The target is the type IV pilus biogenesis protein PilP from Enterobacteriaceae, possibly one domain of it.

Target sequence: MTASLPSVSEQPTSKNRKELPIIMEINGKDKRLNAVLRMADGRQTSVTTGSQLPGTSVTVKSISLSGVTLSDGTTLTF

Starting nanobody, the first parent sequence, numbered straight along the chain: QVQLQESGGGLVQPGGSLRLSCAASGFTTSPHAMGWFRQAPGKEREFVAASRWSRPRRNYADSVKGRFTISTDNAKNTVYLQMNSLNSGDTAVYYCAAEGRYYYPGSPHFGGIYWGQGTQVTVSS

In silico complex, binder last:
Amino acid sequence: MTASLPSVSEQPTSKNRKELPIIMEINGKDKRLNAVLRMADGRQTSVTTGSQLPGTSVTVKSISLSGVTLSDGTTLTF
Amino acid sequence: QVQLQESGGGLVQPGGSLRLSCAASGFTTSPHAMGWFRQAPGKEREFVAASRWSRPRRNYADSVKGRFTISTDNAKNTVYLQMNSLNSGDTAVYYCAAEGRYYYPGSPHFGGIYWGQGTQVTVSS
């Protein structure tokens, strides 16, 4: 299931909330988790801690069991 | 003290099924998420599946999608992993994991990860 409930806008970021990446999967090792994100333009990218999001200056700060935190303070959860 | 107790591991033939259980105790509030990792001999412990506790959003490693299903029973503080269509690549010690709700200074995510002792799953013909 993609993120399909945009009827209420709660937390604007550097862009419109409906443009936030969507977590498609989390995998990898417990010390080096990996996340596959679907970007607003539909492109999927695989990231780890420290990866730069394509086309931005934002990097991945951490990846946990429940989600991804970004350098701009955004928390993505699935 | 937070404790996680896995059960349900064992020996199974290829193509078979097992259901793992993990009972959680000692949380003052419910966990934020629970899930499963596994460690095969000579390998690092790897992610298998996770579920949000309060909102049943689920995530699976690509290698188990369509074969494994994670679920929760909130009344019993228990998470389950239904494993179907098992193959030799699934042989591992399976660990229950829980992510706490505590948000402490300097942490970019919720509280730390708690681990169970593990339960052995062996897929052998």

Every structure and every binding outcome described here is computed by a model; none has been measured in an experiment.

What happens when F110L is made in the nanobody's CDR3? In the parent sequence, binder residue F110 only grazes the target's S66. Predicted affinity is essentially unchanged, so the parent sequence stays as it is. L110 now rests against the target's T75. Both side chains are hydrophobic, and the aromatic ring was doing little here, which may be why its loss costs nothing.

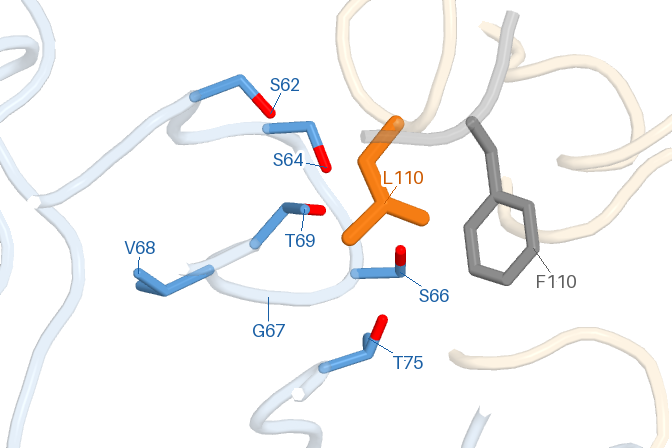
Close-up of F110L near target residues S64, S66, T69 and T75, with the old side chain in gray, the new one in orange and the target's residues in blue. Throughout, dashed lines are the polar contacts of just the one model drawn; the text goes by what most predictions agree on, which may be fewer bonds.

What does A50Y do in CDR2? The parent's A50 is a small residue lying against the target's L65. The variant is predicted to bind far worse, and A50 is retained. The model finds no reliable placement for Y50, so there are no new contacts to read. A plausible reason is size: the bulky ring may not fit where a methyl group sat against L65.

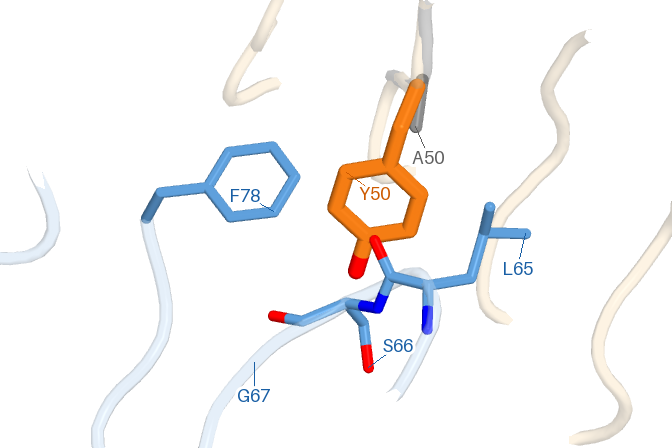
Close-up of A50Y with target residues L65, S66, G67 and F78.

Also in CDR2, what follows from R57F? The parent's R57 lies along F78, the last residue of the target sequence shown. By the model, the variant is about as likely to bind as before, and R57 remains in the parent sequence. F57 still covers F78, and binder residue R52 gains a hydrogen bond to the backbone of F78. Against that, F47 gives up contact with the target's I26 and L65, and N59 gives up packing on I26. Arginine's long chain and phenylalanine's ring can both cover an aromatic residue, which may explain the even result.

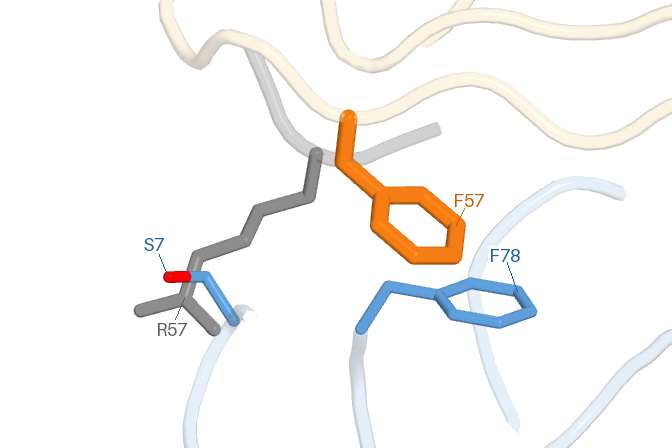
Close-up of R57F with target residues S7 and F78.

How does the interface respond to N59L? N59, in CDR2, packs on the target's E25, I26 and F78, and its side chain hydrogen-bonds to the backbone of I26. Predicted binding is weaker, and the asparagine is kept. L59 has no dependable modelled position. Leucine's side chain cannot form hydrogen bonds, so the lost link to I26 is a likely part of the cost.

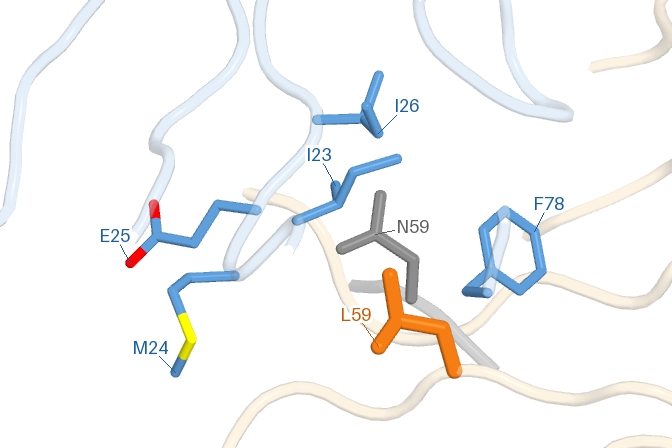
Close-up of N59L with target residues I23, M24, E25, I26 and F78.

What if two CDR3 residues change together, E99G and P108F? E99 hydrogen-bonds to the target's S64 and S66 and to the backbones of L65 and S66, and it packs on L65. P108 touches K61 and T69. The pair is computed to be strongly unfavorable, and neither substitution is adopted. Neither new residue has a trustworthy placement. Glycine has no side chain to replace E99's hydrogen bonds, which probably hurts, but this variant cannot divide the loss between the two positions.

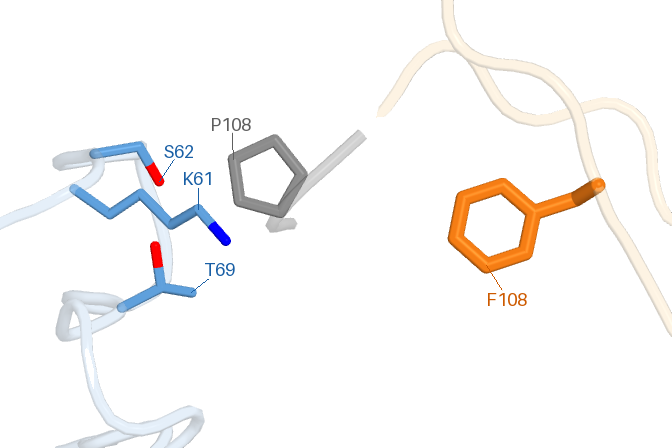
Close-up of P108F with target residues K61, S62 and T69.

What does R52Y change in CDR2? The parent's R52 comes near S66, T77 and F78 of the target without settling firmly on any of them. Predicted affinity rises by a large margin, and Y52 enters the parent sequence. Its side chain hydrogen-bonds to the backbone of L65 and packs on F78. Nearby, H32 and F110 now touch S66 and R55 touches F78, while F47 and N59 lose packing on I26. An aromatic side chain facing the aromatic F78 is a reasonable explanation for much of the gain.

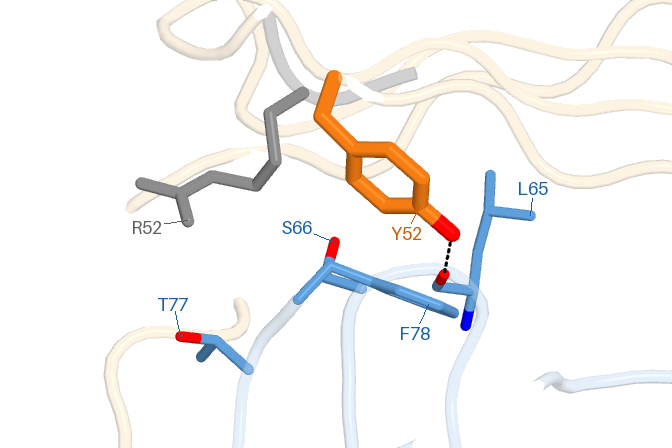
Close-up of R52Y with target residues L65, S66, T77 and F78.

Can another side chain do the work of Y52? Y52M replaces the tyrosine, with its L65 hydrogen bond and F78 packing, by a flexible hydrophobic residue. The variant is predicted to bind worse, and Y52 stays. M52 packs on F78 and S66 but makes no hydrogen bond. Elsewhere, F47 and N59 regain I26 and the binder's K65 pairs with the target's E25, yet A33 loses L65, R55 loses F78 and F110 loses S66. The missing polar group and aromatic ring of tyrosine probably both matter.

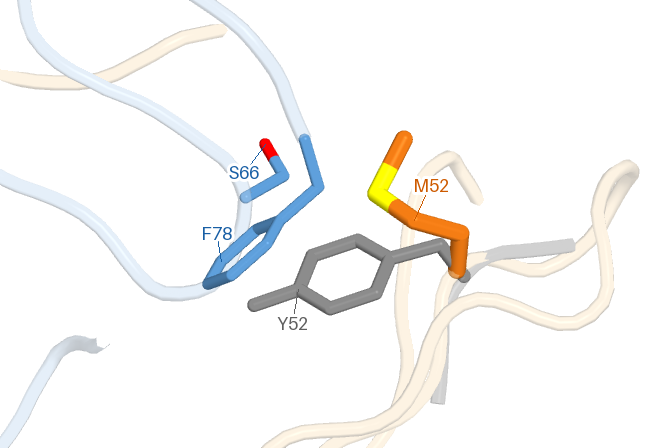
Close-up of Y52M with target residues S66 and F78.

And if the ring is enlarged instead, with Y52W? The starting contacts are the same: the hydrogen bond to the L65 backbone and the packing on F78. This substitution, too, is computed to be unfavorable, and the parent sequence keeps its tyrosine. W52 holds on to both contacts and adds packing on L65. F47 touches I26 again and R57 hydrogen-bonds to the backbone of I23, while F110 loses T77. These contacts do not explain the drop.

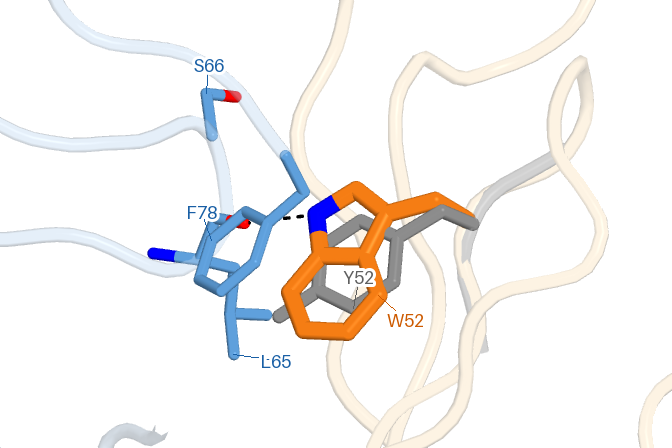
Close-up of Y52W with target residues L65, S66 and F78.

What does A50P do at the CDR2 position that lies against L65? Here alanine gives way to a residue whose ring ties back to its own backbone. Predicted binding is far weaker, and A50 is left in place. P50 gets no convincing pose. Proline is only moderately larger than alanine, so its rigidity may be the greater problem, though the model offers no contacts to confirm that.

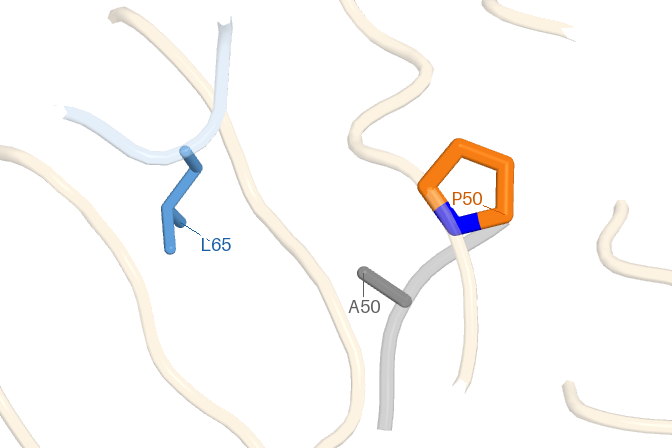
Close-up of A50P with target residue L65.

How does P108L fare in CDR3? In the current parent sequence, P108 makes only marginal contact with the target's T75. The variant is more likely to bind, by the model, and L108 joins Y52 in the parent sequence. L108 packs on T75 and T77, and its backbone hydrogen-bonds to T75. R101 also gains a hydrogen bond to T77. The larger hydrophobic side chain likely helps by covering more of this threonine-lined strand.

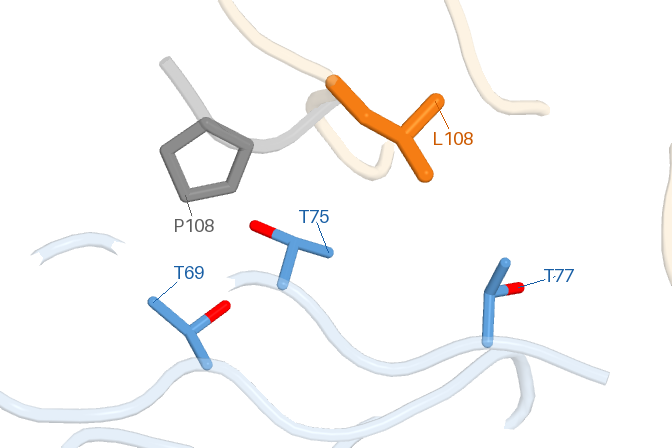
Close-up of P108L with target residues T69, T75 and T77.

What if a charge is placed at position 110, with F110R? F110 is now better engaged than in the starting design, packing on the target's S66, G67, T75 and T77. Predicted affinity falls, so F110 remains. R110 hydrogen-bonds to S64 but gives up all that packing. A50 gains L65 and Y52 gains S66, while the salt bridge from E44 to R32, the R101 bond to T77 and L108's backbone bond to T75 disappear. One new polar contact probably does not repay the hydrophobic cover that is lost.

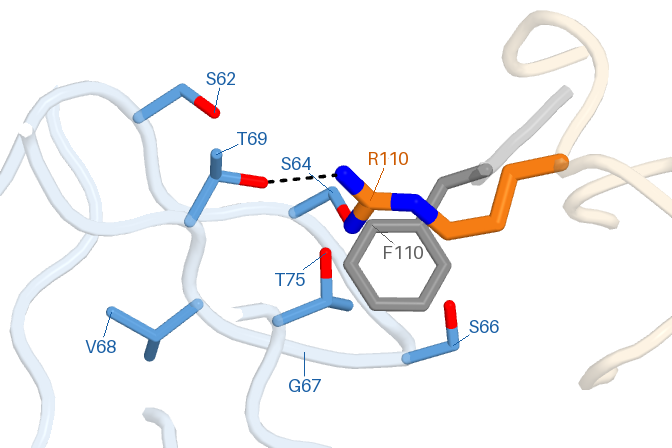
Close-up of F110R with target residues S62, S64, S66, G67, V68, T69 and T75.

Would a small hydrophobic residue serve at the same place, as in F110V? The side chain being replaced is the one that packs on S66, G67, T75 and T77. The variant is predicted to bind far worse, and the phenylalanine is kept. V110 merely brushes S64, and the whole binding pose moves. A50 reaches L65 and Y52 reaches S66, but R101 loses its bond to T77 and I113 its packing on L65. Valine is probably too short to restore the contacts F110 made.

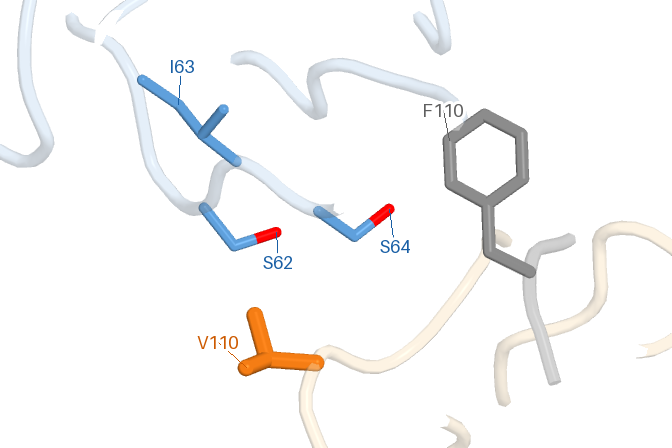
Close-up of F110V with target residues S62, I63 and S64.

What happens when R57F and F110L are made together? In this parent sequence R57 packs on F78 and hydrogen-bonds to the backbone of M24, while F110 packs on S66, G67, T75 and T77. The pair is computed to be favorable, and both substitutions are carried forward. F57 stays on F78, and L110 packs on G67, T69 and T75. A33 gains S66, and the binder's D62 no longer sits close to the like-charged E25. Y52 loses its L65 hydrogen bond and L108 its packing on T77. Both new residues keep hydrophobic cover on the target, which may be what counts, but the gain cannot be assigned to either one.

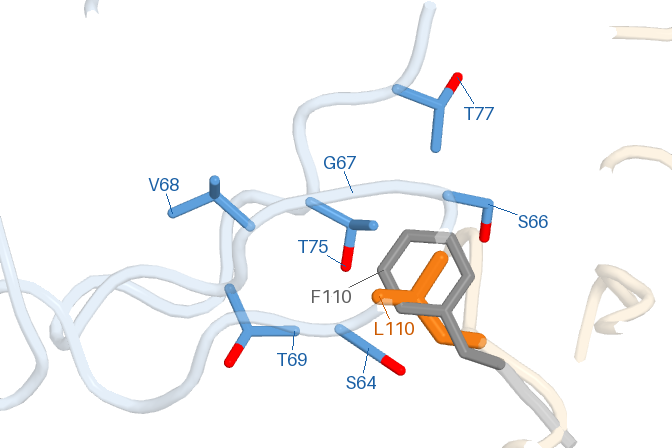
Close-up of F110L with target residues S64, S66, G67, V68, T69, T75 and T77.

Is leucine at 108 still needed in this new setting? L108P tests it by removing a residue that packs on T75 and hydrogen-bonds to it through its backbone. Predicted binding becomes far weaker, and L108 is retained. P108 has no lasting contact with the target. H32 and Y52 gain packing on S66 and Y52 recovers its L65 bond, but A33 and E99 lose S66 and R101 loses its bond to T77. The likeliest cause is the loss of leucine's hydrophobic packing on T75.

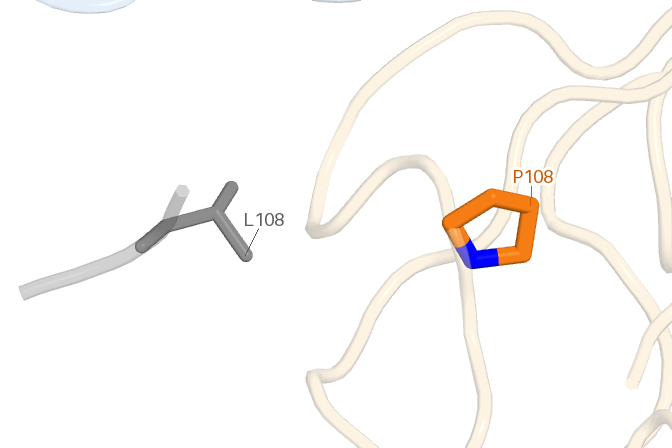
Close-up of L108P, in which no target residue is close enough to be drawn.

What if Y102R accompanies L108P? Y102, in CDR3, has no lasting contact with the target, while L108 holds T75 as before. By the model, this variant is far less likely to bind than the parent sequence, which is left alone. R102 finds no partner either, and P108 just skims T75. H32 touches S66, A50 touches L65 and Y52 bonds to L65 again, but A33 and E99 lose S66 and E44 loses its salt bridge with R32. Since L108P alone is also far worse, it probably accounts for much of the fall; the effect of Y102R is not isolated.

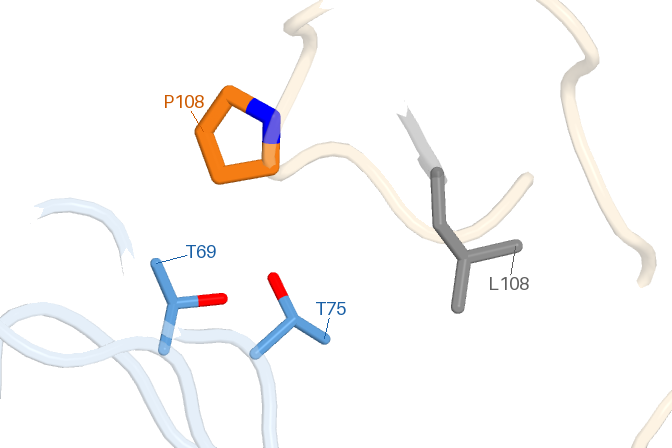
Close-up of L108P, made alongside Y102R, with target residues T69 and T75.

Does position 108 accept an aromatic residue, as in L108F? The leucine's packing on T75 and its backbone hydrogen bond are both at stake. Predicted affinity stays about level, and L108 remains. F108 packs on T75 without the backbone bond. Y52 gains its L65 bond and packing on S66, while E99 loses S66 and L110 loses T69. Since the level holds without the backbone bond, hydrophobic packing on T75 seems the more important feature.

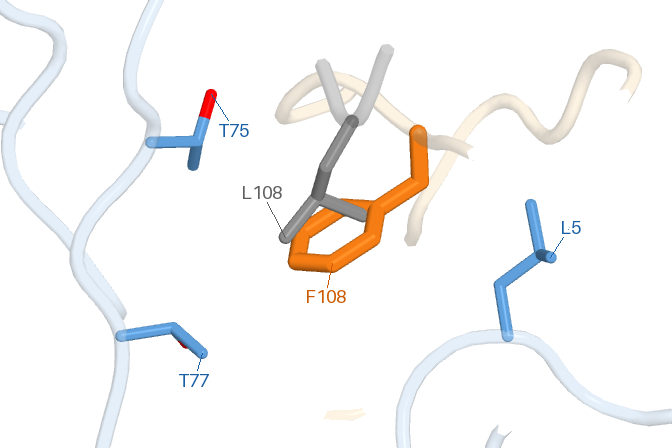
Close-up of L108F with target residues L5, T75 and T77.

What does R101P do in CDR3? R101 packs on the target's T77 and hydrogen-bonds to it. The substitution is computed to be highly unfavorable, and the arginine stays. P101 keeps no firm hold on the target, and the pose shifts. Y52 picks up L65 and S66 and R55 picks up F78, but L108 loses its backbone bond to T75, E99 loses S66 and L110 loses T69. Proline's side chain cannot hydrogen-bond to T77, which is a likely part of the loss.

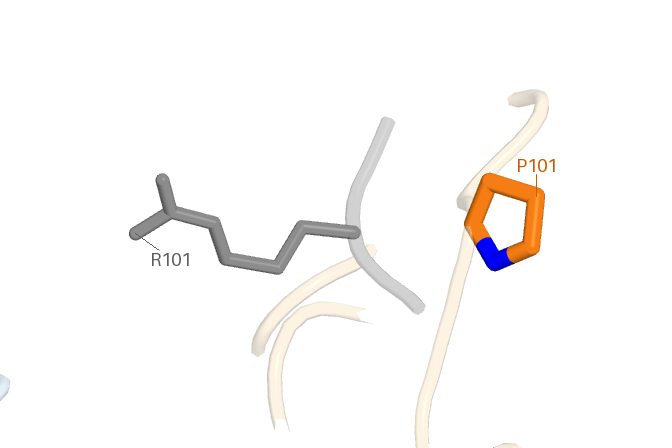
Close-up of R101P, in which no target residue is close enough to be drawn.

Does a hydroxyl group help at position 57, as in F57Y? F57 packs on F78. The variant is predicted to bind about as well as the parent sequence, which therefore does not change. Y57 keeps F78 and hydrogen-bonds to the backbone of M24. Y52 also regains its L65 bond, while E99 loses packing on S66. The added polar contact appears to bring no net benefit, perhaps because the aromatic cover on F78 was already in place.

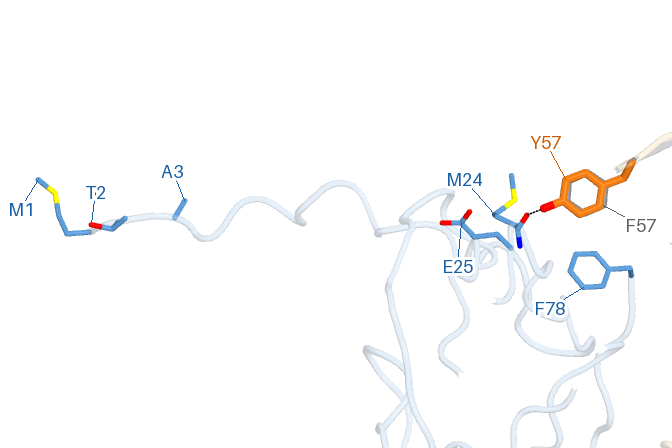
Close-up of F57Y with target residues M1, T2, A3, M24, E25 and F78.

The best design overall, then, is the parent sequence carrying R52Y, R57F, P108L and F110L, and it is predicted to bind far better than the starting nanobody.

Final sequence: QVQLQESGGGLVQPGGSLRLSCAASGFTTSPHAMGWFRQAPGKEREFVAASYWSRPFRNYADSVKGRFTISTDNAKNTVYLQMNSLNSGDTAVYYCAAEGRYYYPGSLHLGGIYWGQGTQVTVSS

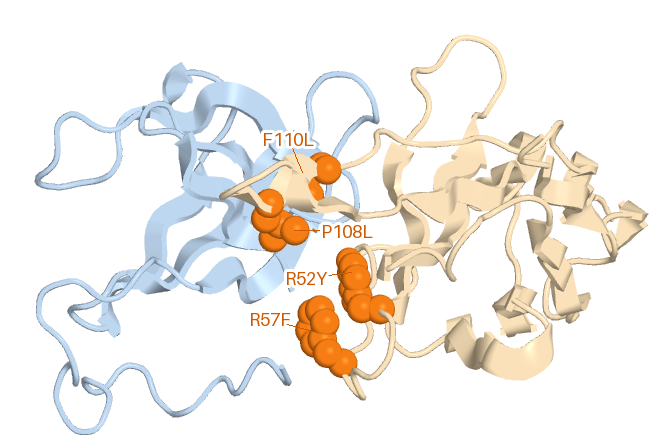
The whole final complex, with the target in pale blue, the binder in pale orange and the side chains that differ from the start as orange spheres.

What, then, does this target want from a binder? At its F78, the predictions favor aromatic cover from CDR2. Tyrosine is the best of the four residues tried at 52, ahead of arginine, methionine and tryptophan, although its hydrogen bond to L65 comes and goes between designs. Position 57 is more tolerant: arginine and phenylalanine come out level in the starting design, as do phenylalanine and tyrosine in the later one.

Along the target strand holding T75 and T77, the predictions favor hydrophobic packing from CDR3. Position 108 does well with leucine or phenylalanine and poorly with proline. Position 110 suits phenylalanine or leucine; arginine is worse and valine much worse. How much L110 or F57 adds to the final design remains open, because they entered together. R101, which hydrogen-bonds to T77, is best not replaced by proline.

Near L65, position 50 should stay small and unconstrained, since both tyrosine and proline are predicted to be very costly. N59 should keep a side chain able to hydrogen-bond to the backbone of I26, as leucine is worse there. E99 has many polar contacts around S64 and S66 and looks worth keeping, but it was changed only together with P108, so that advice is tentative.

Finally, the framework residues E44, R45 and E46 are modelled in salt bridges with the target's R32, D30 and K29. None of them was varied, so their importance is untested even by prediction; matching those charges is simply the cautious choice.